Substitutions in an antibody Fv designed against the CDKN2A-interacting protein DRBM domain

The target is the DRBM domain of mouse CDKN2A-interacting protein: NHGELLNAAIEALKATLDVFFVPLKELADLPQNKSSQESIVCELRCKSVYLGTGCGKSKENAKAVASREALKLFLK

The starting Fv, with its heavy (HC) and light (LC) variable domains each numbered sequentially, is: VH: QVQLQQPGAELVKPGASVKLSCKASGYTFIVQNMHWVKQRPGRGLEWIGRIFPYYGDIAYNEKFKSKATLQVDKPSSTAYMQLSSLTSEDSAVYYCARLIGHFMRLFDYWGQGTTLTVSS VL: QAVVTQESALTTSPGETVTLTCRSSTGAVTTSNYANWVQEKPDHLFTGLIGGTSNRGPGVPARFSGSLIGDKAALTITGGQTEDEAIYFCALLYNDPWVFGGGTKLTVL

Predicted complex (target, then binder):
């Protein structure tokens, strides 16, 4: 699980993972719909350092995708 | 690893059009704005415009509205910029650059640039 | 059209702290301008350092920090290194467009 691995890596650095969610249309500067079907974007950050972004139909799915992107930073 | 791949050079004649490409990899292409920037010696960097691939919505610098056309091909994660009616003033290095985050808004990764030479 | 102004050149030494500034012709720079700092090294190697005034990109050394100082955006390099010799561009967002400054050539002697 990419989210669990990311949390473990962040905890090993004695830091806190910051998790932000934004509706997809807000990210694109488009008018907001009140539809519950709008995709959600998750942005991950730690101590003012960007880690990754993911998109999904739920916060959990968006966070999972974002976590996979963020983990690539630790594969060096 | 995030990469933005651009062809190194293009040689074209005045009056022609050219379509510059930017192949993205290593990230979720469709939810990150792709920006295009022009660099000429003595003129610094000029912002041309941006496209949000998911919806295809575009914003242009007014200076470039009649010169540049932005497009994306979502399946190949490739952004394109077409420049029309080329003149010597269009000779420059053109970069694609990713802008990340709603809250950060950081131009984090840049392509290596395409050197466009417009010569008769 | 807004104009973004930077020092044309600055000189520092290894270990010293240097601050580059970024001024807007329209007034004070605020967080709504999402100030960016981008480093250019030979040959056309661009790397984003700072966005949204003060947020570092991943892998950007901690010696780079961004802030607002007075009416300007600022990039501070604390304990500069010889490899920091480069051209530094700032960019400010004016609700589309983005406007880049002319760049500051930083020399590290």
């Amino acid at each position: 699980n990419h989210g669990e691995l990311l949390n473990a890596a962040i905890e090993a650095l004695k830091a806190t993972l910051d998790v932000f969610f934004v509706p997809l249309k807000e990210l694109a500067d488009l008018p907001q719909n009140k539809s519950s079907q709008e995709s959600i974007v998750c942005e991950l950050r730690c101590k003012s350092v960007y880690l990754g972004t993911g998109c999904g139909k739920s916060k959990e799915n968006a966070k999972a995708v974002a976590s996979r992107e963020a983990l690539k930073l630790f594969l060096k | 690893q995030v990469q933005l791949q651009q062809p190194g050079a293009e040689l074209v004649k005045p009056g022609a059009s050219v379509k510059l490409s930017c192949k993205a990899s290593g990230y979720t292409f469709i939810v990150q704005n792709m920006h295009w920037v022009k660099q000429r010696p003595g003129r610094g960097l000029e912002w041309i415009g941006r496209i949000f691939p998911y919806y295809g919505d575009i914003a242009y610098n007014e200076k470039f509205k009649s010169k540049a056309t932005l497009q994306v091909d979502k399946p190949s994660s490739t952004a394109y910029m077409q420049l029309s009616s080329l003149t010597s003033e269009d000779s420059a290095v053109y970069y694609c650059a990713r802008l990340i985050g709603h809250f950060m808004r950081l131009f984090d990764y840049w392509g290596q640039g395409t050197t466009l030479t417009v010569s008769s | 059209q807004a104009v973004v102004t930077q020092e044309s050149a600055l000189t520092t030494s290894p270990g010293e702290t240097v601050t580059l500034t970024c001024r807007s012709s329209t007034g004070a720079v605020t967080t709504s301008n999402y100030a960016n700092w981008v480093q250019e090294k030979p040959d056309h190697l661009f790397t984003g350092l700072i966005g949204g005034t003060s947020n570092r990109g991943p892998g950007v050394p901690a010696r780079f920090s961004g802030s607002l100082i007075g009416d300007k955006a600022a990039l501070t390099i604390t304990g500069g290194q010889t490899e920091d010799e480069a051209i530094y561009f700032c960019a400010l967002l004016y609700n589309d467009p983005w406007v880049f400054g002319g760049g500051t050539k930083l020399t590290v002697l």

Every structure and binding effect described here is a computational prediction, not a measurement.

The first variant carries LC p.Pro97Val in CDR-L3, and predicted binding is essentially unchanged. Neither proline nor valine makes a lasting contact with the target, which probably explains the indifference. The starting design remains the baseline.

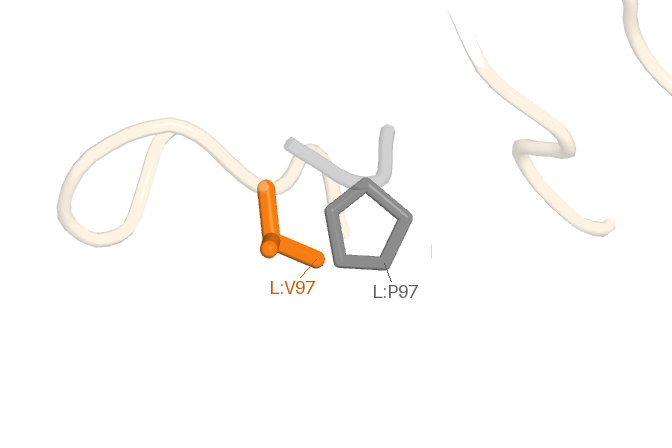
LC p.Pro97Val, with no target residue near enough to draw; close-ups show the old side chain in gray, the new one in orange and target residues in blue. These views use one predicted model apiece and draw its polar contacts as dashes; the text counts only contacts that most of the models share.

HC p.Tyr55His, in CDR-H2, ranks worse. Tyr55 lies against the target's helical Leu24, Lys25 and Ala28 and reaches Leu30 in the following loop. The histidine variant cannot be placed reliably, but a smaller, more polar ring would plausibly cover this largely aliphatic surface less well. Tyrosine stays.

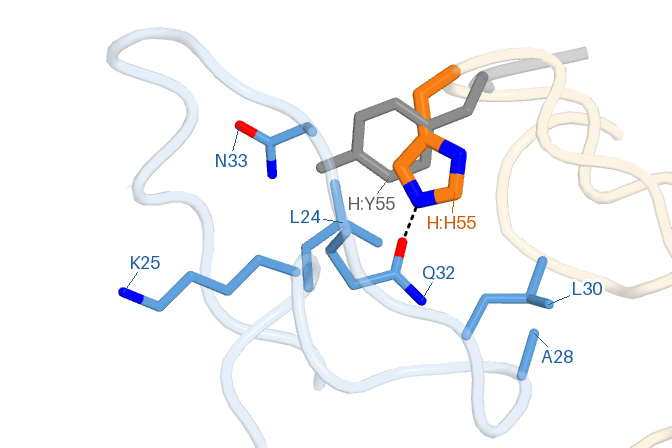
HC p.Tyr55His with target Leu24, Lys25, Ala28, Leu30, Gln32 and Asn33.

Combining HC p.Phe52Gln in CDR-H2 with HC p.Gly101Arg in CDR-H3 is expected to hurt. Phe52 rests on target Leu24, Leu27 and Ala28, while Gly101 only grazes Leu27 and Glu43. The variant's geometry is uncertain. Glutamine may suit the nonpolar helix face poorly, or arginine may not fit where glycine sat, and neither is kept.

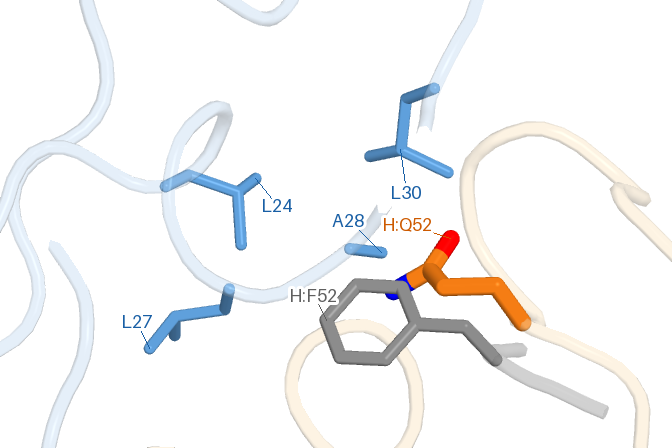
HC p.Phe52Gln with target Leu24, Leu27, Ala28 and Leu30.

With HC p.Tyr55Val, predicted binding is reduced and no dependable arrangement emerges. Valine is hydrophobic but short, and probably cannot span the surface from target Leu24 to Leu30. Taken with the histidine result, this suggests that the position needs tyrosine's size and reach, so the baseline stands.

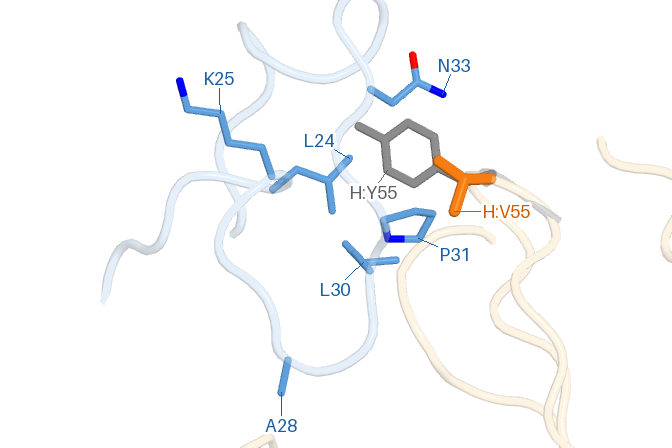
HC p.Tyr55Val with target Leu24, Lys25, Ala28, Leu30, Pro31 and Asn33.

The CDR-H2 pair HC p.Arg50Asn and HC p.Asp57Glu ranks worse. In the baseline, Arg50 sits at the edge of contact with target Ala28 and Asp29, and Asp57 leans on Leu30. The new contacts are unresolved, but removing a positive charge and lengthening an acidic side chain could both be unfavorable near Asp29. The pair is dropped.

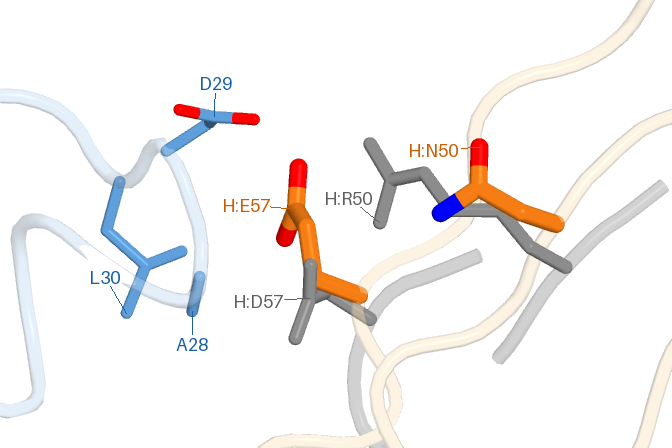
HC p.Arg50Asn and HC p.Asp57Glu with target Ala28, Asp29 and Leu30.

HC p.Phe52Tyr together with HC p.Ile100Gln is predicted to diminish binding. Phe52 covers the target's leucine-rich helix face, and Ile100 in CDR-H3 sits against Tyr50 on a target strand. Both substitutions bring polar groups to nonpolar contacts, a possible cost, though the model is too uncertain to show which matters. Neither is carried forward.

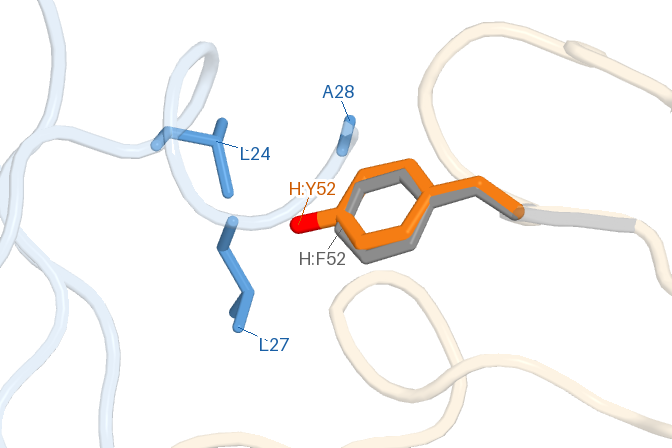
HC p.Phe52Tyr, overlaid on the baseline pose, with target Leu24, Leu27 and Ala28.

LC p.Gly57Ala, in CDR-L2, is predicted to be advantageous. Alanine only brushes target Val49, just as glycine did, so the local contacts do not explain the gain. Elsewhere, HC Met104, already against target Tyr50, now also meets Glu43 and Arg45. The methyl group may restrict the loop and subtly alter how the Fv sits on the target's strands. This variant becomes the baseline.

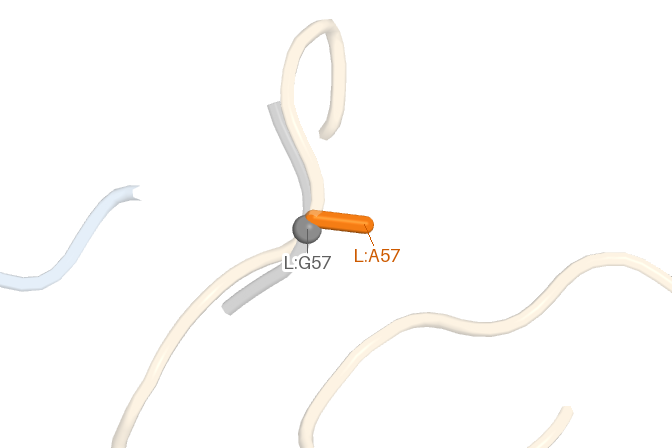
LC p.Gly57Ala, with no target residue close enough to be drawn.

A variant with HC p.Tyr54Met and HC p.Phe103Asn ranks far worse. Tyr54 in CDR-H2 contacts target Leu24. Phe103 in CDR-H3 lies across the strand residues Phe20, Phe21 and Val22 in this baseline, and makes a backbone hydrogen bond to Glu43. No trustworthy complex is obtained. Asparagine seems a poor cover for that hydrophobic patch, but the loss of Tyr54 may also count, and both aromatics stay.

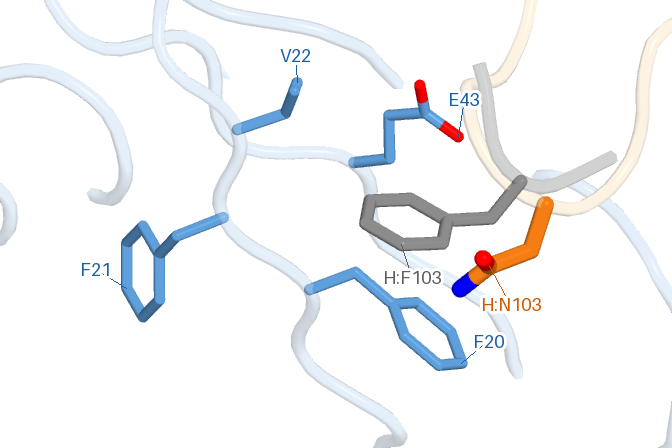
HC p.Phe103Asn, overlaid on the baseline pose, with target Phe20, Phe21, Val22 and Glu43.

Predicted binding is improved by HC p.Val31Ile in CDR-H1. Isoleucine touches the same target residues as valine, Leu24 on the helix and Cys55 on a strand. Its extra carbon presumably fills the space there more snugly while keeping the branched, nonpolar character. Ile31 joins LC Ala57 in the baseline.

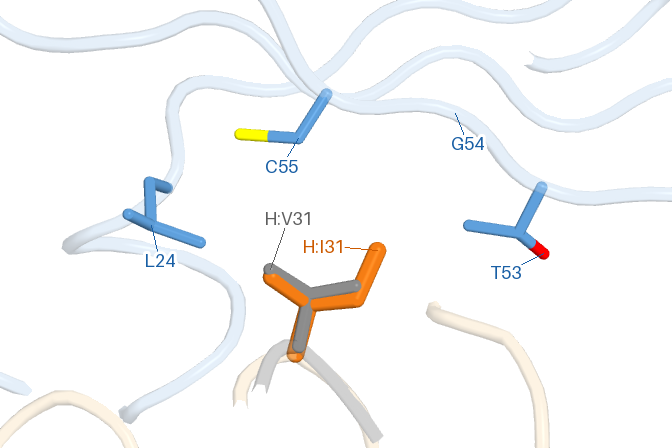
HC p.Val31Ile with target Leu24, Thr53, Gly54 and Cys55.

HC p.Phe103Tyr is predicted to be severely damaging. The phenylalanine ring nestles against target Phe20, Phe21, Val22 and Glu43, and the tyrosine variant has no well-defined binding mode. Since only a hydroxyl is added, the site probably lacks either room for it or a suitable hydrogen-bond partner. Phe103 is retained.

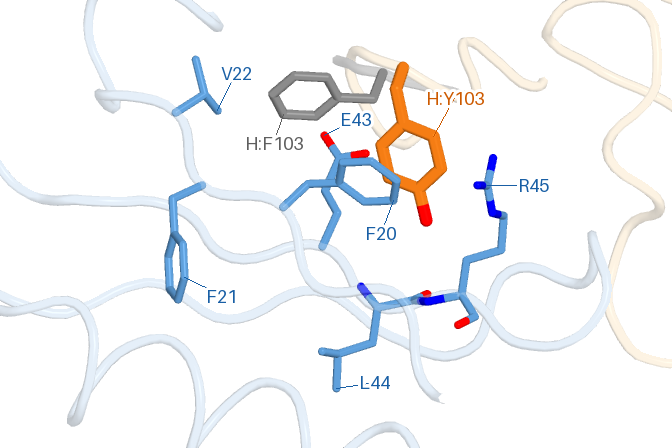
HC p.Phe103Tyr, overlaid on the baseline pose, with target Phe20, Phe21, Val22, Glu43, Leu44 and Arg45.

Pairing HC p.Gln32Ala with HC p.Ile100Leu is expected to hurt badly. Gln32 in CDR-H1, hydrogen-bonded to target Thr53 in the starting design, now only skims Thr53 and Tyr50, while Ile100 still rests on Tyr50. These modest contacts do not readily account for so large a drop, and the variant's placement is unreliable. Either residue might help shape its loop, and both are kept.

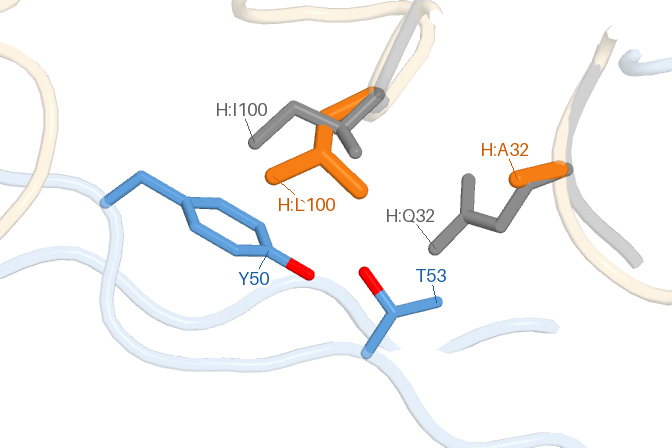
HC p.Gln32Ala and HC p.Ile100Leu, overlaid on the baseline pose, with target Tyr50 and Thr53.

HC p.Phe52Leu with HC p.Met104Arg ranks much worse. Phe52 covers target Leu24, Leu27 and Ala28, and Met104 in CDR-H3 lies against Glu43, Arg45 and Tyr50. The complex is poorly determined, but leucine offers less surface, and arginine could be repelled by Arg45 despite the nearby Glu43. The baseline holds. Every variant lacking Phe52 has ranked worse, though always with a second substitution that could be responsible.

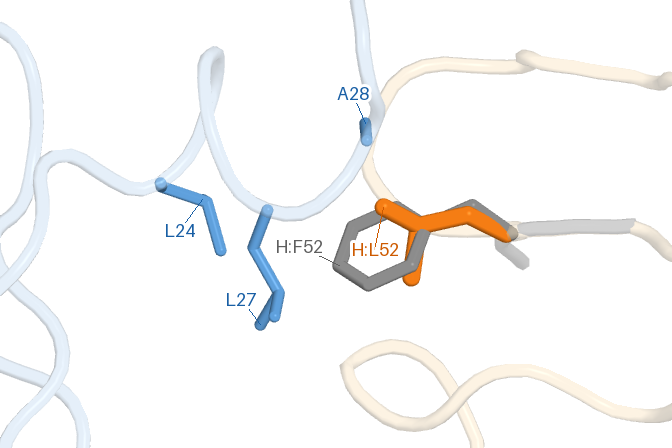
HC p.Phe52Leu, overlaid on the baseline pose, with target Leu24, Leu27 and Ala28.

With HC p.His102Phe in CDR-H3, predicted binding is sharply reduced. His102 contacts target Val22, Glu26 and Leu27 and makes a backbone hydrogen bond to Glu43; in the starting design it also hydrogen-bonds to Glu26. Phenylalanine's position cannot be established, but a ring with no polar group may be a poor neighbor for that carboxylate. The substitution is discarded.

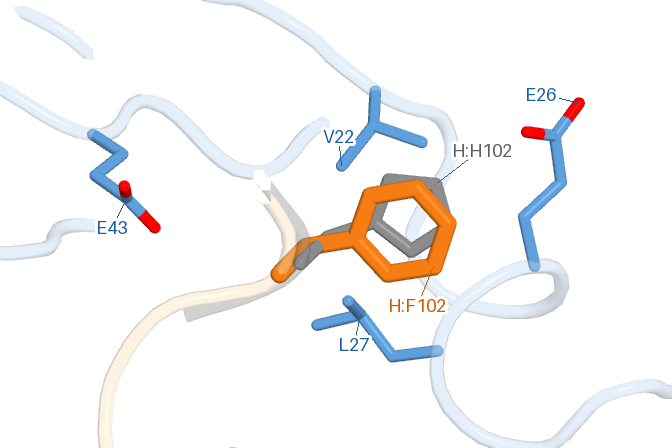
HC p.His102Phe with target Val22, Glu26, Leu27 and Glu43.

HC p.Asp57Asn together with HC p.His102Tyr is predicted to boost binding greatly. Asn57 keeps aspartate's contact with target Leu30 and adds a hydrogen bond to the backbone of Ala28. Its amide can act as a donor, unlike a carboxylate, and it removes a negative charge near Asp29. Tyr102 preserves histidine's contacts and backbone bond to Glu43, and forms a hydrogen bond to Glu26 that the baseline lacks. Given the phenylalanine result, the hydroxyl looks important, but neither substitution is tested alone, so the gain belongs to the pair. Although HC Ile31 loses touch with target Leu24, this variant becomes the baseline.

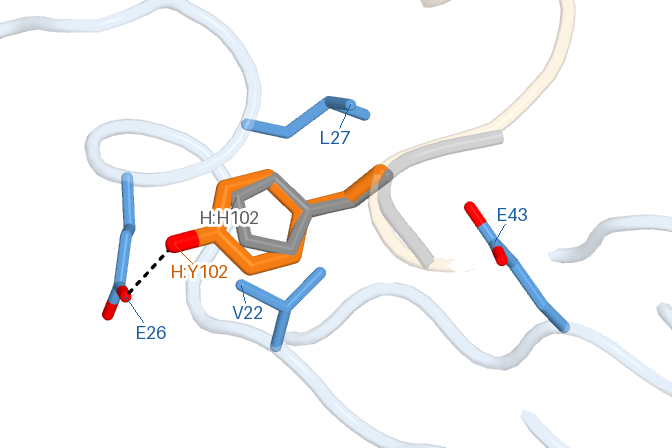
HC p.His102Tyr with target Val22, Glu26, Leu27 and Glu43.

HC p.Phe103Glu ranks worse. Glutamate keeps the contact with target Phe20 but loses those with Phe21, Val22 and Glu43, along with the backbone hydrogen bond. A negative charge is probably ill suited to a hydrophobic patch bordered by Glu43. HC Ile31 regains target Leu24, which evidently does not compensate, and Phe103 stays.

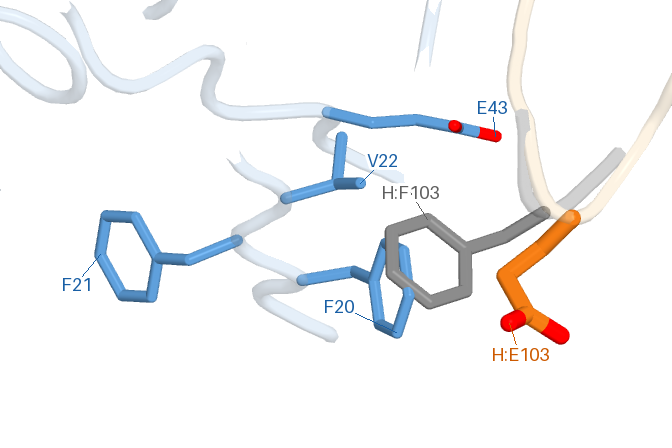
HC p.Phe103Glu with target Phe20, Phe21, Val22 and Glu43.

The best design overall carries HC p.Val31Ile, HC p.Asp57Asn, HC p.His102Tyr and LC p.Gly57Ala. It ranks far better than the start, with a confidently modelled interface, and its sequence is: VH: QVQLQQPGAELVKPGASVKLSCKASGYTFIIQNMHWVKQRPGRGLEWIGRIFPYYGNIAYNEKFKSKATLQVDKPSSTAYMQLSSLTSEDSAVYYCARLIGYFMRLFDYWGQGTTLTVSS VL: QAVVTQESALTTSPGETVTLTCRSSTGAVTTSNYANWVQEKPDHLFTGLIGGTSNRAPGVPARFSGSLIGDKAALTITGGQTEDEAIYFCALLYNDPWVFGGGTKLTVL

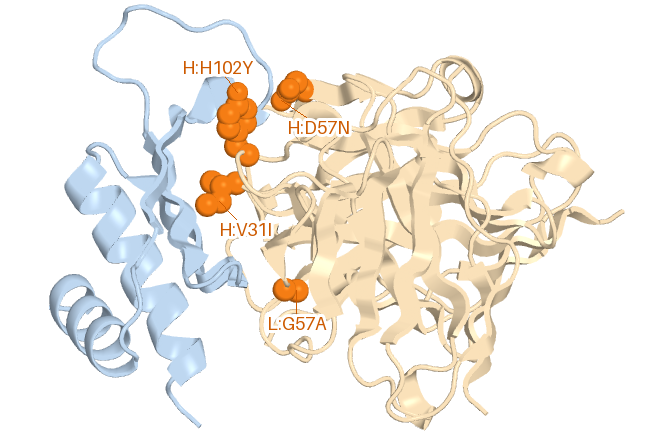
The final complex, with the target in pale blue, the binder in pale orange and side chains that differ from the start as orange spheres.

The predictions favor broad aromatic cover for the target's helix face at Leu24, Leu27 and Ala28, supplied by HC Phe52, Tyr54 and Tyr55, with isoleucine at HC 31 against target Cys55. At the adjoining loop they favor HC Asn57 bonding to the Ala28 backbone and HC Arg50, which ends in a salt bridge with Asp29. In CDR-H3 they favor a ring able to hydrogen-bond to target Glu26 at position 102, phenylalanine at 103 over Phe20 to Val22, and nonpolar Ile100 and Met104 against Tyr50.

On the light chain, alanine is favored over glycine at 57. Around it in the final model, LC Asn55 hydrogen-bonds to target Arg45, LC Arg56 makes backbone bonds with Ser48 and Tyr50, and LC Pro58 rests on Tyr50 and Leu73. LC Asp96 remains close to the like-charged target Asp29, an untested possible liability.

The clearest things to avoid are a smaller side chain at HC 55, phenylalanine at HC 102, and a hydroxyl or negative charge at HC 103. Replacing HC Gln32, Arg50, Phe52, Tyr54, Ile100, Gly101 or Met104 also looks risky, though that evidence comes only from paired substitutions.